# Minibinder design against a Bacillus DUF1902 protein

The target was a DUF1902 domain-containing protein from Bacillus.

Target sequence: MKAYEFLITYKDDSSNWVNFKGEQSKEELQTMIVKALNDDVEFLSFPHLGVILRKSEVRSVIIGDVK

Starting binder sequence: SIVDEIRRILRELRNPNASVDEARRLAELLEESGAGDVRFSYMGESVTISEALRRAREKLREYERTGSKNAKALAKFLLRQIANEALASS

Structure prediction before any mutation:
């Protein structure tokens, strides 16, 4: 089990700082997020984080390890 | 010790209301740590702690200049990542 921090910044200058624990590597998580951002859908759903995002409102997603 | 102070501020920076002064103090301690040549992966790029600190200070200056909440959050987030890497290397 690996622990991660996510910083999600939004176009309205707000942000979310979210924790995630899972089996995925950092690279796997980055790949999953890039795929979700490139998909032709309006909403991103992250059930394990309890977050639903309107994709057009997201400015950046940053992943950090928690050691 | 410098390590104890880094750990204290690292915990404080998890607080969304943590002050920019604490972030600035952490940046100073990390520069003094001697870990500037340590490399780590950040957003798919291999960077040194020294370079990451420079980027964090740029975000702190952006916050001071503009009041950008994103810049403040990015600075605090990056400083926590740098601190974790510095502590893991020592």
């Amino acid at each position: 089990m690996k622990a991660y921090e996510f910083l999600i910044t939004y176009k309205d200058d707000s942000s979310n700082w979210v924790n995630f624990k899972g089996e995925q590597s950092k690279e796997e998580l980055q790949t999953m997020i890039v795929k979700a951002l490139n998909d032709d859908v309006e909403f991103l759903s992250f059930p394990h984080l309890g977050v639903i995002l309107r994709k057009s409102e997201v400015r950046s997603v940053i992943i950090g390890d928690v050691k | 010790s410098i390590v104890d102070e880094i750990r204290r501020i690292l915990r404080e920076l998890r607080n969304p209301n943590a002050s920019v002064d604490e972030a600035r103090r952490l940046a100073e301690l990390l520069e003094e740590s001697g870990a500037g040549d340590v490399r780590f992966s950040y957003m798919g790029e291999s960077v040194t702690i020294s370079e990451a600190l420079r980027r964090a200070r740029e975000k702190l200056r952006e916050y001071e200049r503009t009041g950008s909440k994103n810049a403040k959050a990015l600075a605090k987030f990056l400083l926590r990542q740098i601190a974790n890497e510095a502590l893991a290397s020592s």

All structures and binding outcomes here were computed, and none was measured.

## Binder helix 4 and the Met43 loop

A73L+K76E greatly underperformed the starting design in silico. In binder helix 4, Ala73 had rested against target Leu7 and Lys76 against target Trp17, but the variant could not be placed reliably on the target. Glutamate has less hydrocarbon than lysine to lay on an aromatic ring, which may have mattered, though the pair did not separate the two effects.

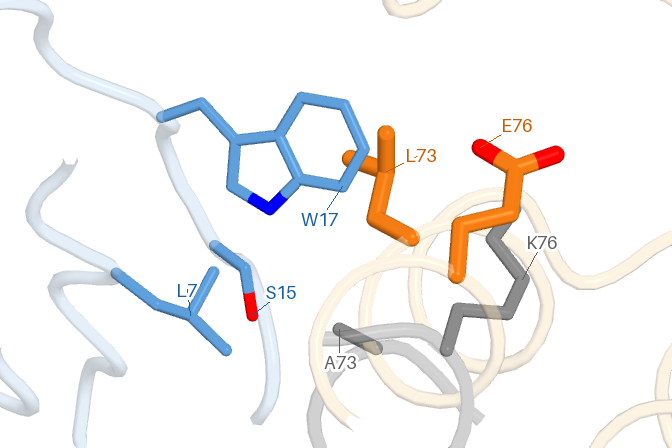
A73L+K76E near target Leu7, Ser15 and Trp17, with old side chains gray, new ones orange and target residues blue. Dashes in these pictures mark polar contacts in a single prediction; the text goes by what most predictions agree on, which may be fewer bonds.

A73L+N84Q greatly outperformed the starting design in silico and became the incumbent, the design on which further mutations were made. Binder Leu73 kept the contact with target Leu7 and also reached Trp17. Binder Asn84 had only grazed target Asp65, whereas Gln84, one methylene longer, hydrogen-bonded to the backbone of Asp65 and Lys67 and lay against Lys67. Binder Asn70 also gained a hydrogen bond to target Ser15. Either mutation could have accounted for the gain.

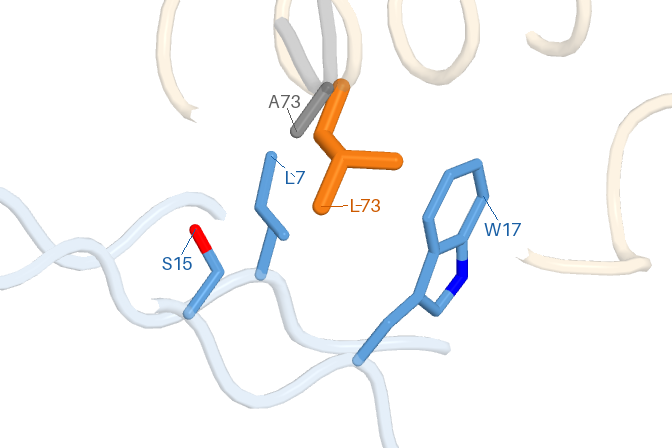
A73L beside target Leu7, Ser15 and Trp17.

M43L was predicted to be very harmful relative to the incumbent. Met43, in a binder loop, had leaned on target Ile62, and leucine did the same, so the contacts did not explain the loss. Possibly the flexible, unbranched methionine fitted this surface in a way that a branched side chain could not.

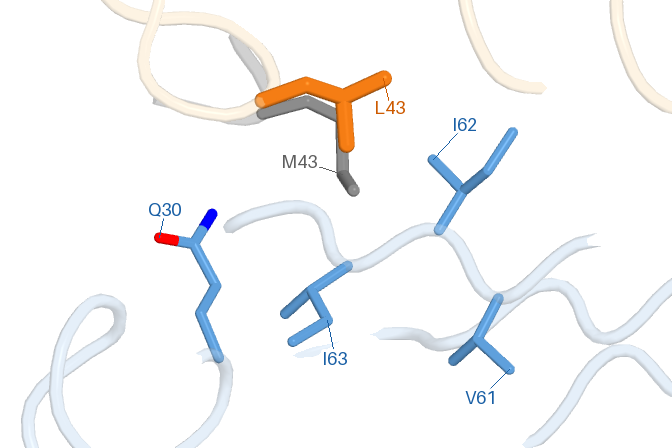
M43L with target Gln30, Val61, Ile62 and Ile63.

M43L+R80K was computed to be strongly unfavorable. Here binder Leu43 only brushed target Gln30 and Ile62, and its neighbor Tyr42 lost contact with Ile62. In binder helix 4, Lys80 preserved the salt bridge that Arg80 had made with target Glu5, but not the contact with Trp17. Since M43L had done badly alone, the cost of the lysine was unclear.

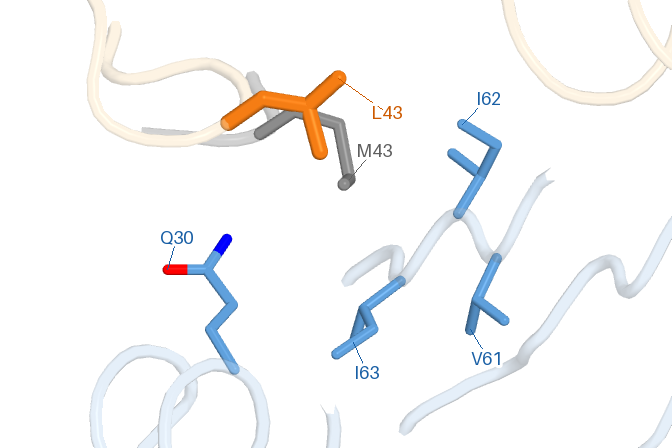
The M43L mutation of M43L+R80K, near target Gln30 and Ile62.

## The middle and end of binder helix 4

F77L+E85D underperformed the incumbent in silico by a wide margin and gave no dependable model of the complex. Binder Phe77 had sat across the target's strands, touching Glu5, Phe6, Leu7, Trp17, Ile62, Ile63 and Gly64, while binder Glu85 had formed a salt bridge with target Lys67. Leucine may have underfilled that broad patch, and the shorter aspartate may have fallen short of the lysine.

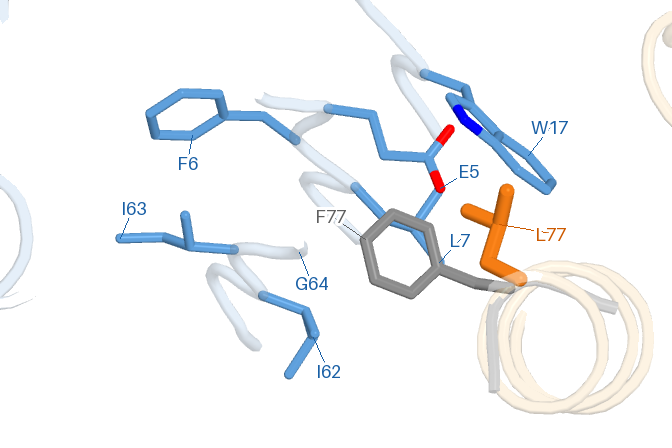
F77L laid onto the earlier design's pose, among target residues including Leu7, Trp17 and Ile62.

L73S+Q81N was predicted to do substantial harm. Binder Ser73 still touched target Leu7 and hydrogen-bonded to Ser15, but the Trp17 contact disappeared, as did the bond from binder Asn70 to Ser15. Binder Gln81 had lain against target Gly64 and hydrogen-bonded to Glu5 and the Asp65 backbone, whereas Asn81 merely skimmed Gly64 and Asp65. The same amide on a shorter chain apparently lacked the reach, although the serine may have shared the blame.

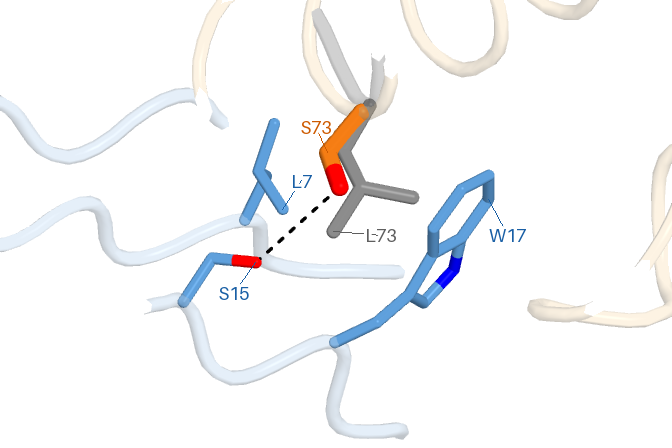
L73S next to target Leu7, Ser15 and Trp17.

For R80K+E85D, the computed effect was highly unfavorable. Binder Arg80 had paired with target Glu5 and rested on Trp17, and binder Glu85 had paired with target Lys67. Both mutations conserved charge, yet no trustworthy binding arrangement emerged. This suggested that side-chain length or shape mattered at one or both positions.

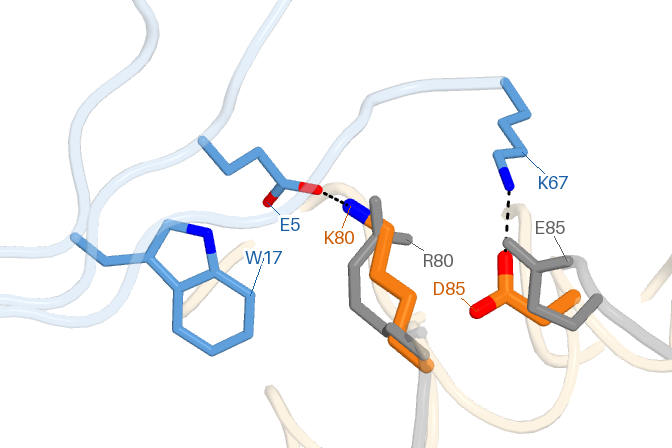
R80K+E85D with target Glu5, Trp17 and Lys67.

F77I was predicted to be severely harmful. This mutation alone left the binder without a well-defined position on the target. Isoleucine is hydrophobic, but it is smaller than phenylalanine and branches close to the backbone. It probably could not replace the flat ring that had bridged from target Leu7 and Trp17 to Ile62 and Gly64.

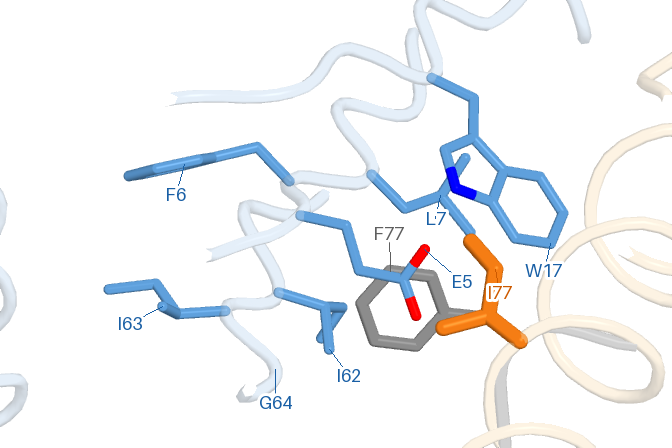
F77I superimposed on the earlier design's pose, with target Leu7, Trp17, Ile62 and their neighbors.

In silico, R80G+Q84E fell far below the incumbent, and its placement was uncertain. Glycine removed the binder side chain that had engaged target Glu5 and Trp17, and may have loosened the helix. Glutamate at binder position 84 could not donate side-chain hydrogen bonds to the target backbone as glutamine could, and would have brought negative charge near target Asp65. Either change was a plausible cause.

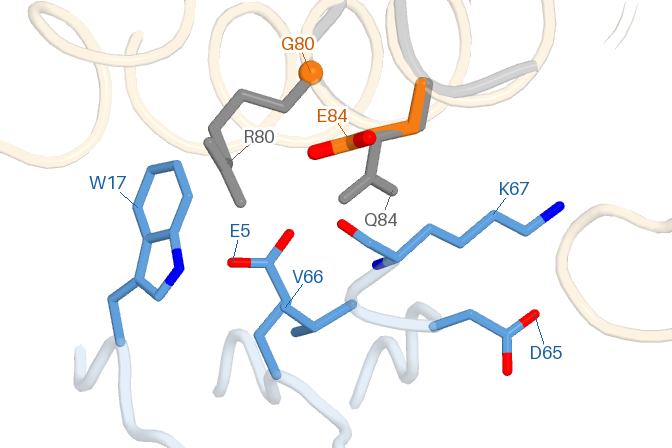
R80G+Q84E laid onto the earlier design's pose, near target Glu5, Trp17, Asp65 and Lys67.

M43A+F77L was computed to be very unfavorable, with no reliable fit to the target. Binder Met43 and Phe77 had both covered target Ile62, and shrinking them together probably left that hydrophobic surface exposed. Both positions had already proved sensitive to single mutations, so the loss could not be assigned to one of them.

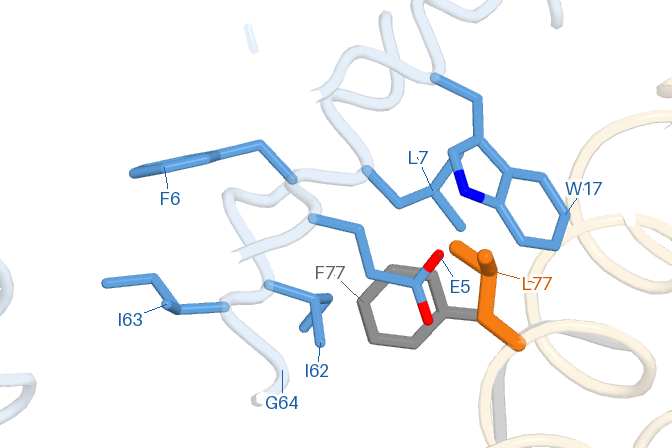
F77L, from the variant M43A+F77L, laid onto the earlier design's pose near target Leu7, Trp17 and Ile62.

## The surface around target Trp17

The reversion L73A was predicted to be harmless, performing about as well as the incumbent, which kept Leu73. Binder Ala73 touched target Leu7 but not Trp17. Binder Asn70 lost its hydrogen bonds to target Ser15 and the backbone of Asp13 and Ser14, while binder Lys69 settled against Asp13. Because this variant differed from the start only by N84Q, it pointed to Gln84 as the main source of the earlier gain.

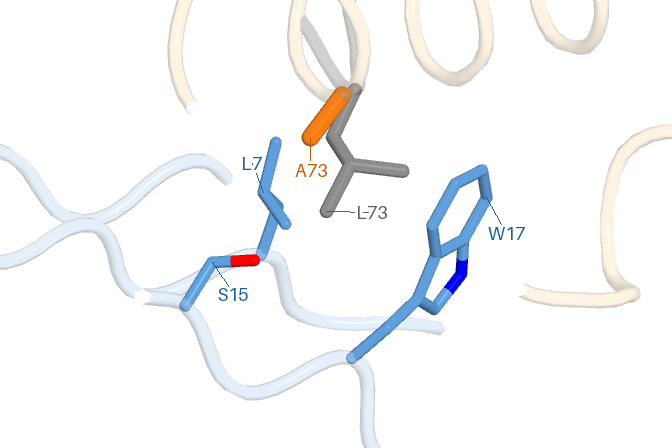
L73A beside target Leu7, Ser15 and Trp17.

K76L outperformed the incumbent in silico and took its place, carrying Leu73 and Gln84 forward. Like the lysine before it, binder Leu76 lay against target Trp17, but it offered the indole ring an entirely nonpolar side chain. Arg14, in binder helix 1, also came to rest on Trp17 and hydrogen-bonded to its backbone. The gain may have come from better hydrophobic cover of the tryptophan, from the new arginine contacts, or from both.

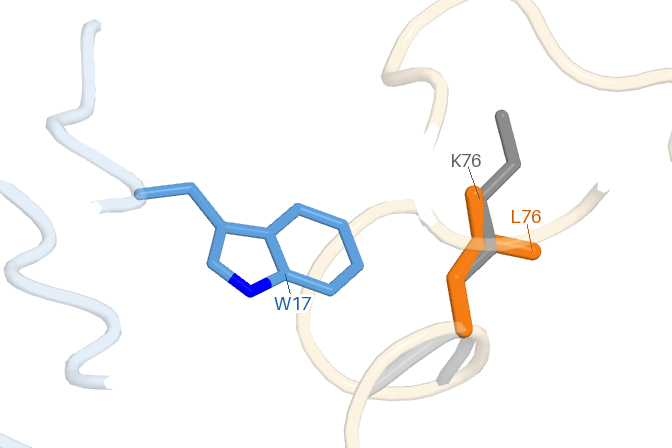
K76L next to target Trp17.

Against the new incumbent, R14D+Q81I was predicted to be highly harmful, and the complex could not be modelled with confidence. Besides its Trp17 contacts, binder Arg14 had formed a salt bridge with target Glu5, which a short, negative aspartate could not do. Isoleucine at binder position 81 had no amide to continue the glutamine's hydrogen bonds to target Glu5 and the Asp65 backbone. Glu5 thus lost two partners at once, and the share of each mutation was unknown.

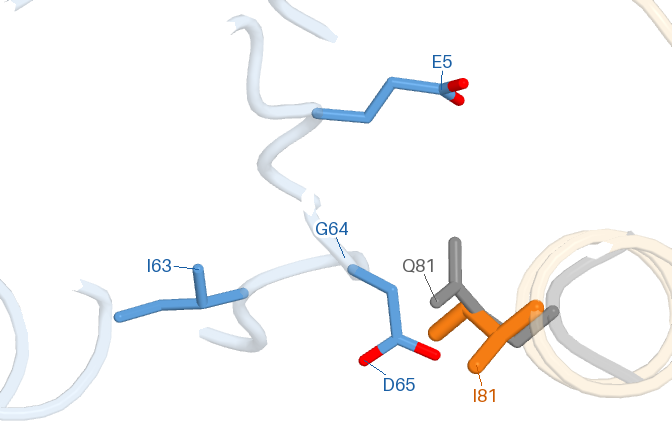
Q81I with target Glu5, Ile63, Gly64 and Asp65.

## The target strands at Leu7 and Ile62

L74Q+R80P heavily underperformed in silico and found no settled position on the target. Binder Leu74 had nestled against target Leu7, Thr9 and Ile62, a largely nonpolar surface that would probably suit a glutamine amide poorly. Proline removed the binder arginine that had met target Glu5 and Trp17, and, having no backbone amide hydrogen, may also have disrupted helix 4.

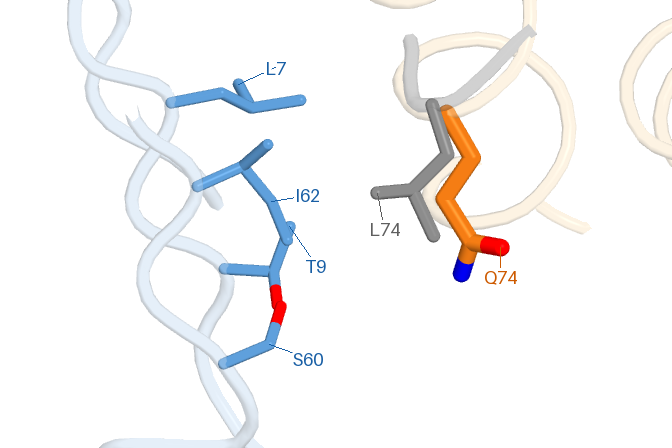
L74Q laid onto the earlier design's pose, with target Leu7, Thr9, Ser60 and Ile62.

The computed effect of N70L+F77Q was strongly unfavorable, again without a dependable model of the complex. Binder Asn70, near the beginning of helix 4, had hydrogen-bonded to target Arg59 and the backbone of Asp13 and Ser14, and a leucine side chain can make no such bonds. Glutamine, meanwhile, put a polar group where the ring of binder Phe77 had covered hydrophobic target residues. Each side chain was plausibly mismatched to its surroundings.

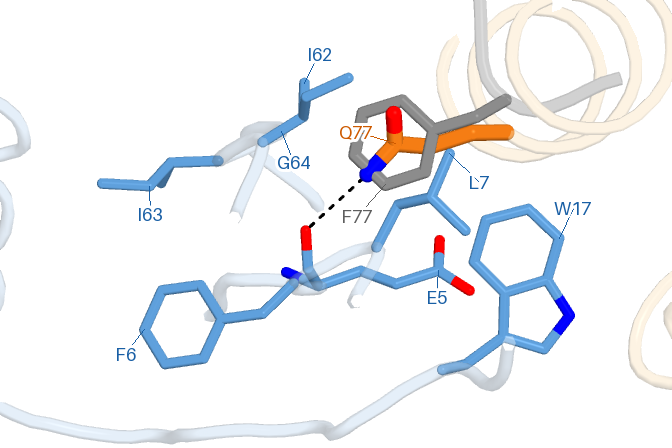
F77Q among target residues including Leu7, Trp17, Ile62 and Gly64.

M43Y was predicted to do great harm. Binder Tyr43 retained the methionine's contact with target Ile62 and added a hydrogen bond to the Ile63 backbone. However, binder Tyr42 came away from Ile62, and binder Arg14 lost both of its contacts with target Trp17. The bulky, rigid ring may have shifted the binder, so that one new hydrogen bond cost several contacts elsewhere.

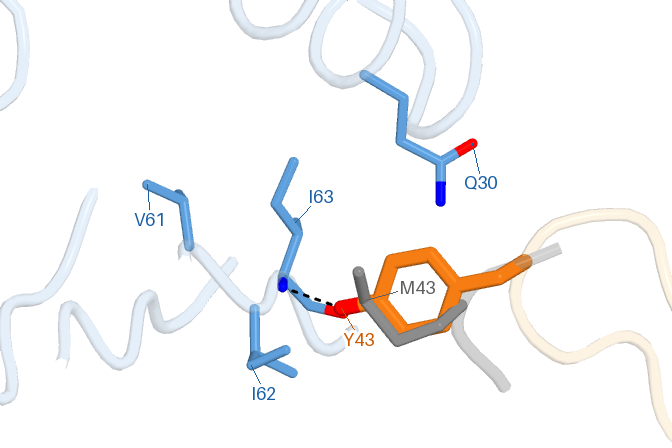
M43Y with target Gln30, Val61, Ile62 and Ile63.

## The binder arginines near target Glu5

R14K+M43L underperformed the incumbent by a large margin in silico. Binder Lys14 hydrogen-bonded to target Asn19 in place of the arginine's contacts with Glu5 and Trp17. Binder Leu43 still touched target Ile62, while binder Gln84 no longer lay against target Lys67. M43L alone had been very harmful in the earlier prediction, so the lysine's contribution remained uncertain.

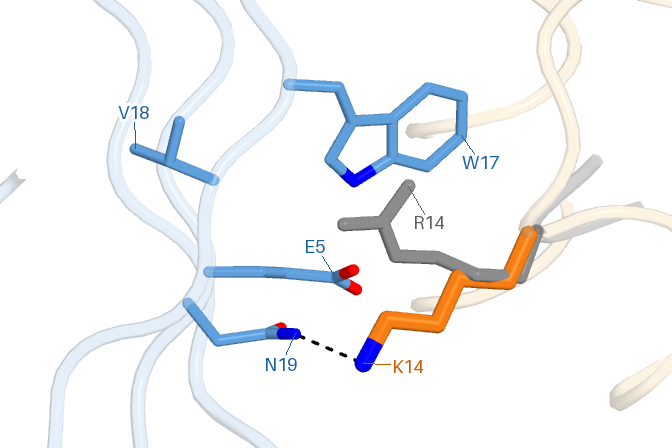
R14K near target Glu5, Trp17, Val18 and Asn19.

R14S was computed to be unfavorable, though more moderately. Binder Ser14 made no lasting contact with the target, giving up the salt bridge to Glu5, the hydrogen bond to the Trp17 backbone and the packing against that residue. As a single mutation, it indicated that the long, charged arginine contributed to the predicted binding, but was less critical than binder Phe77 or Met43.

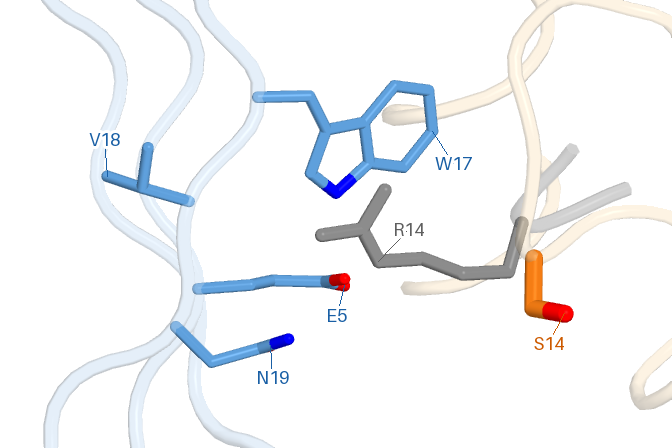
R14S with target Glu5, Trp17, Val18 and Asn19.

M43I+R80F was predicted to be severely harmful and could not be positioned reliably. Isoleucine put a stiffer, branched side chain where binder Met43 had met target Ile62. Phenylalanine at binder position 80 might have lain against target Trp17, but it could not reproduce the arginine's salt bridge with Glu5. Either mutation may have been responsible.

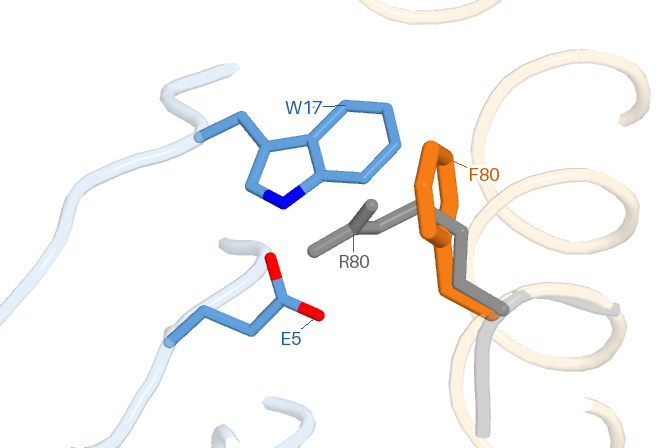
R80F laid onto the earlier design's pose, beside target Glu5 and Trp17.

## The whole interface

The best design was A73L+K76L+N84Q, which far outperformed the starting design in silico and had a confidently predicted interface.

Final binder sequence: SIVDEIRRILRELRNPNASVDEARRLAELLEESGAGDVRFSYMGESVTISEALRRAREKLREYERTGSKNAKLLALFLLRQIAQEALASS

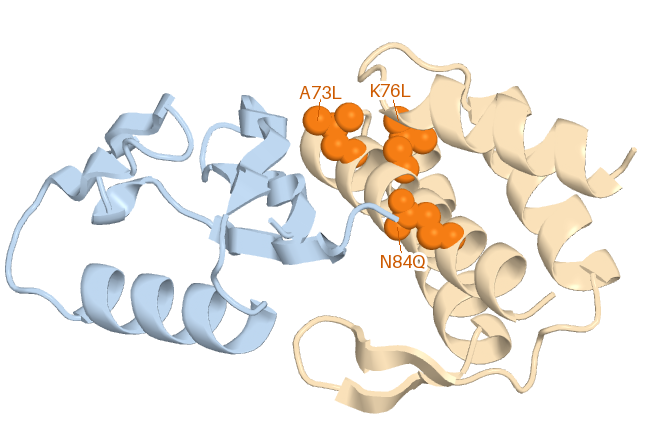
The final complex, with the target pale blue, the binder pale orange and the side chains changed by A73L+K76L+N84Q as orange spheres.

The predictions favored a binder that laid one helix across the target's strands, with a hydrophobic center over target Leu7, Trp17 and Ile62. That center called for the aromatic ring of binder Phe77, accompanied by Leu74, and leucine did better than lysine at position 76. Position 73 accepted either alanine or leucine. In the binder loop beside target Ile62, flexible Met43 was preferred to both leucine and tyrosine.

Around that center, the predictions favored polar side chains with enough reach: binder Gln84 for the backbone of target Asp65 and Lys67, and binder Arg14 for target Glu5 and Trp17. The best design also kept Arg80 and Gln81 at target Glu5, Glu85 at target Lys67, and Asn70 at target Asp13, Ser14 and Arg59. Those four binder residues, like Leu74, were only mutated alongside others, so their individual importance was less certain.

The predictions argued against giving up the ring at binder position 77, putting a branched or bulky residue at 43, and truncating Arg14. More tentatively, they disfavored polar residues at 74 and 77, new negative charges at 14, 76 or 84, shorter side chains at 81 and 85, and glycine or proline within helix 4.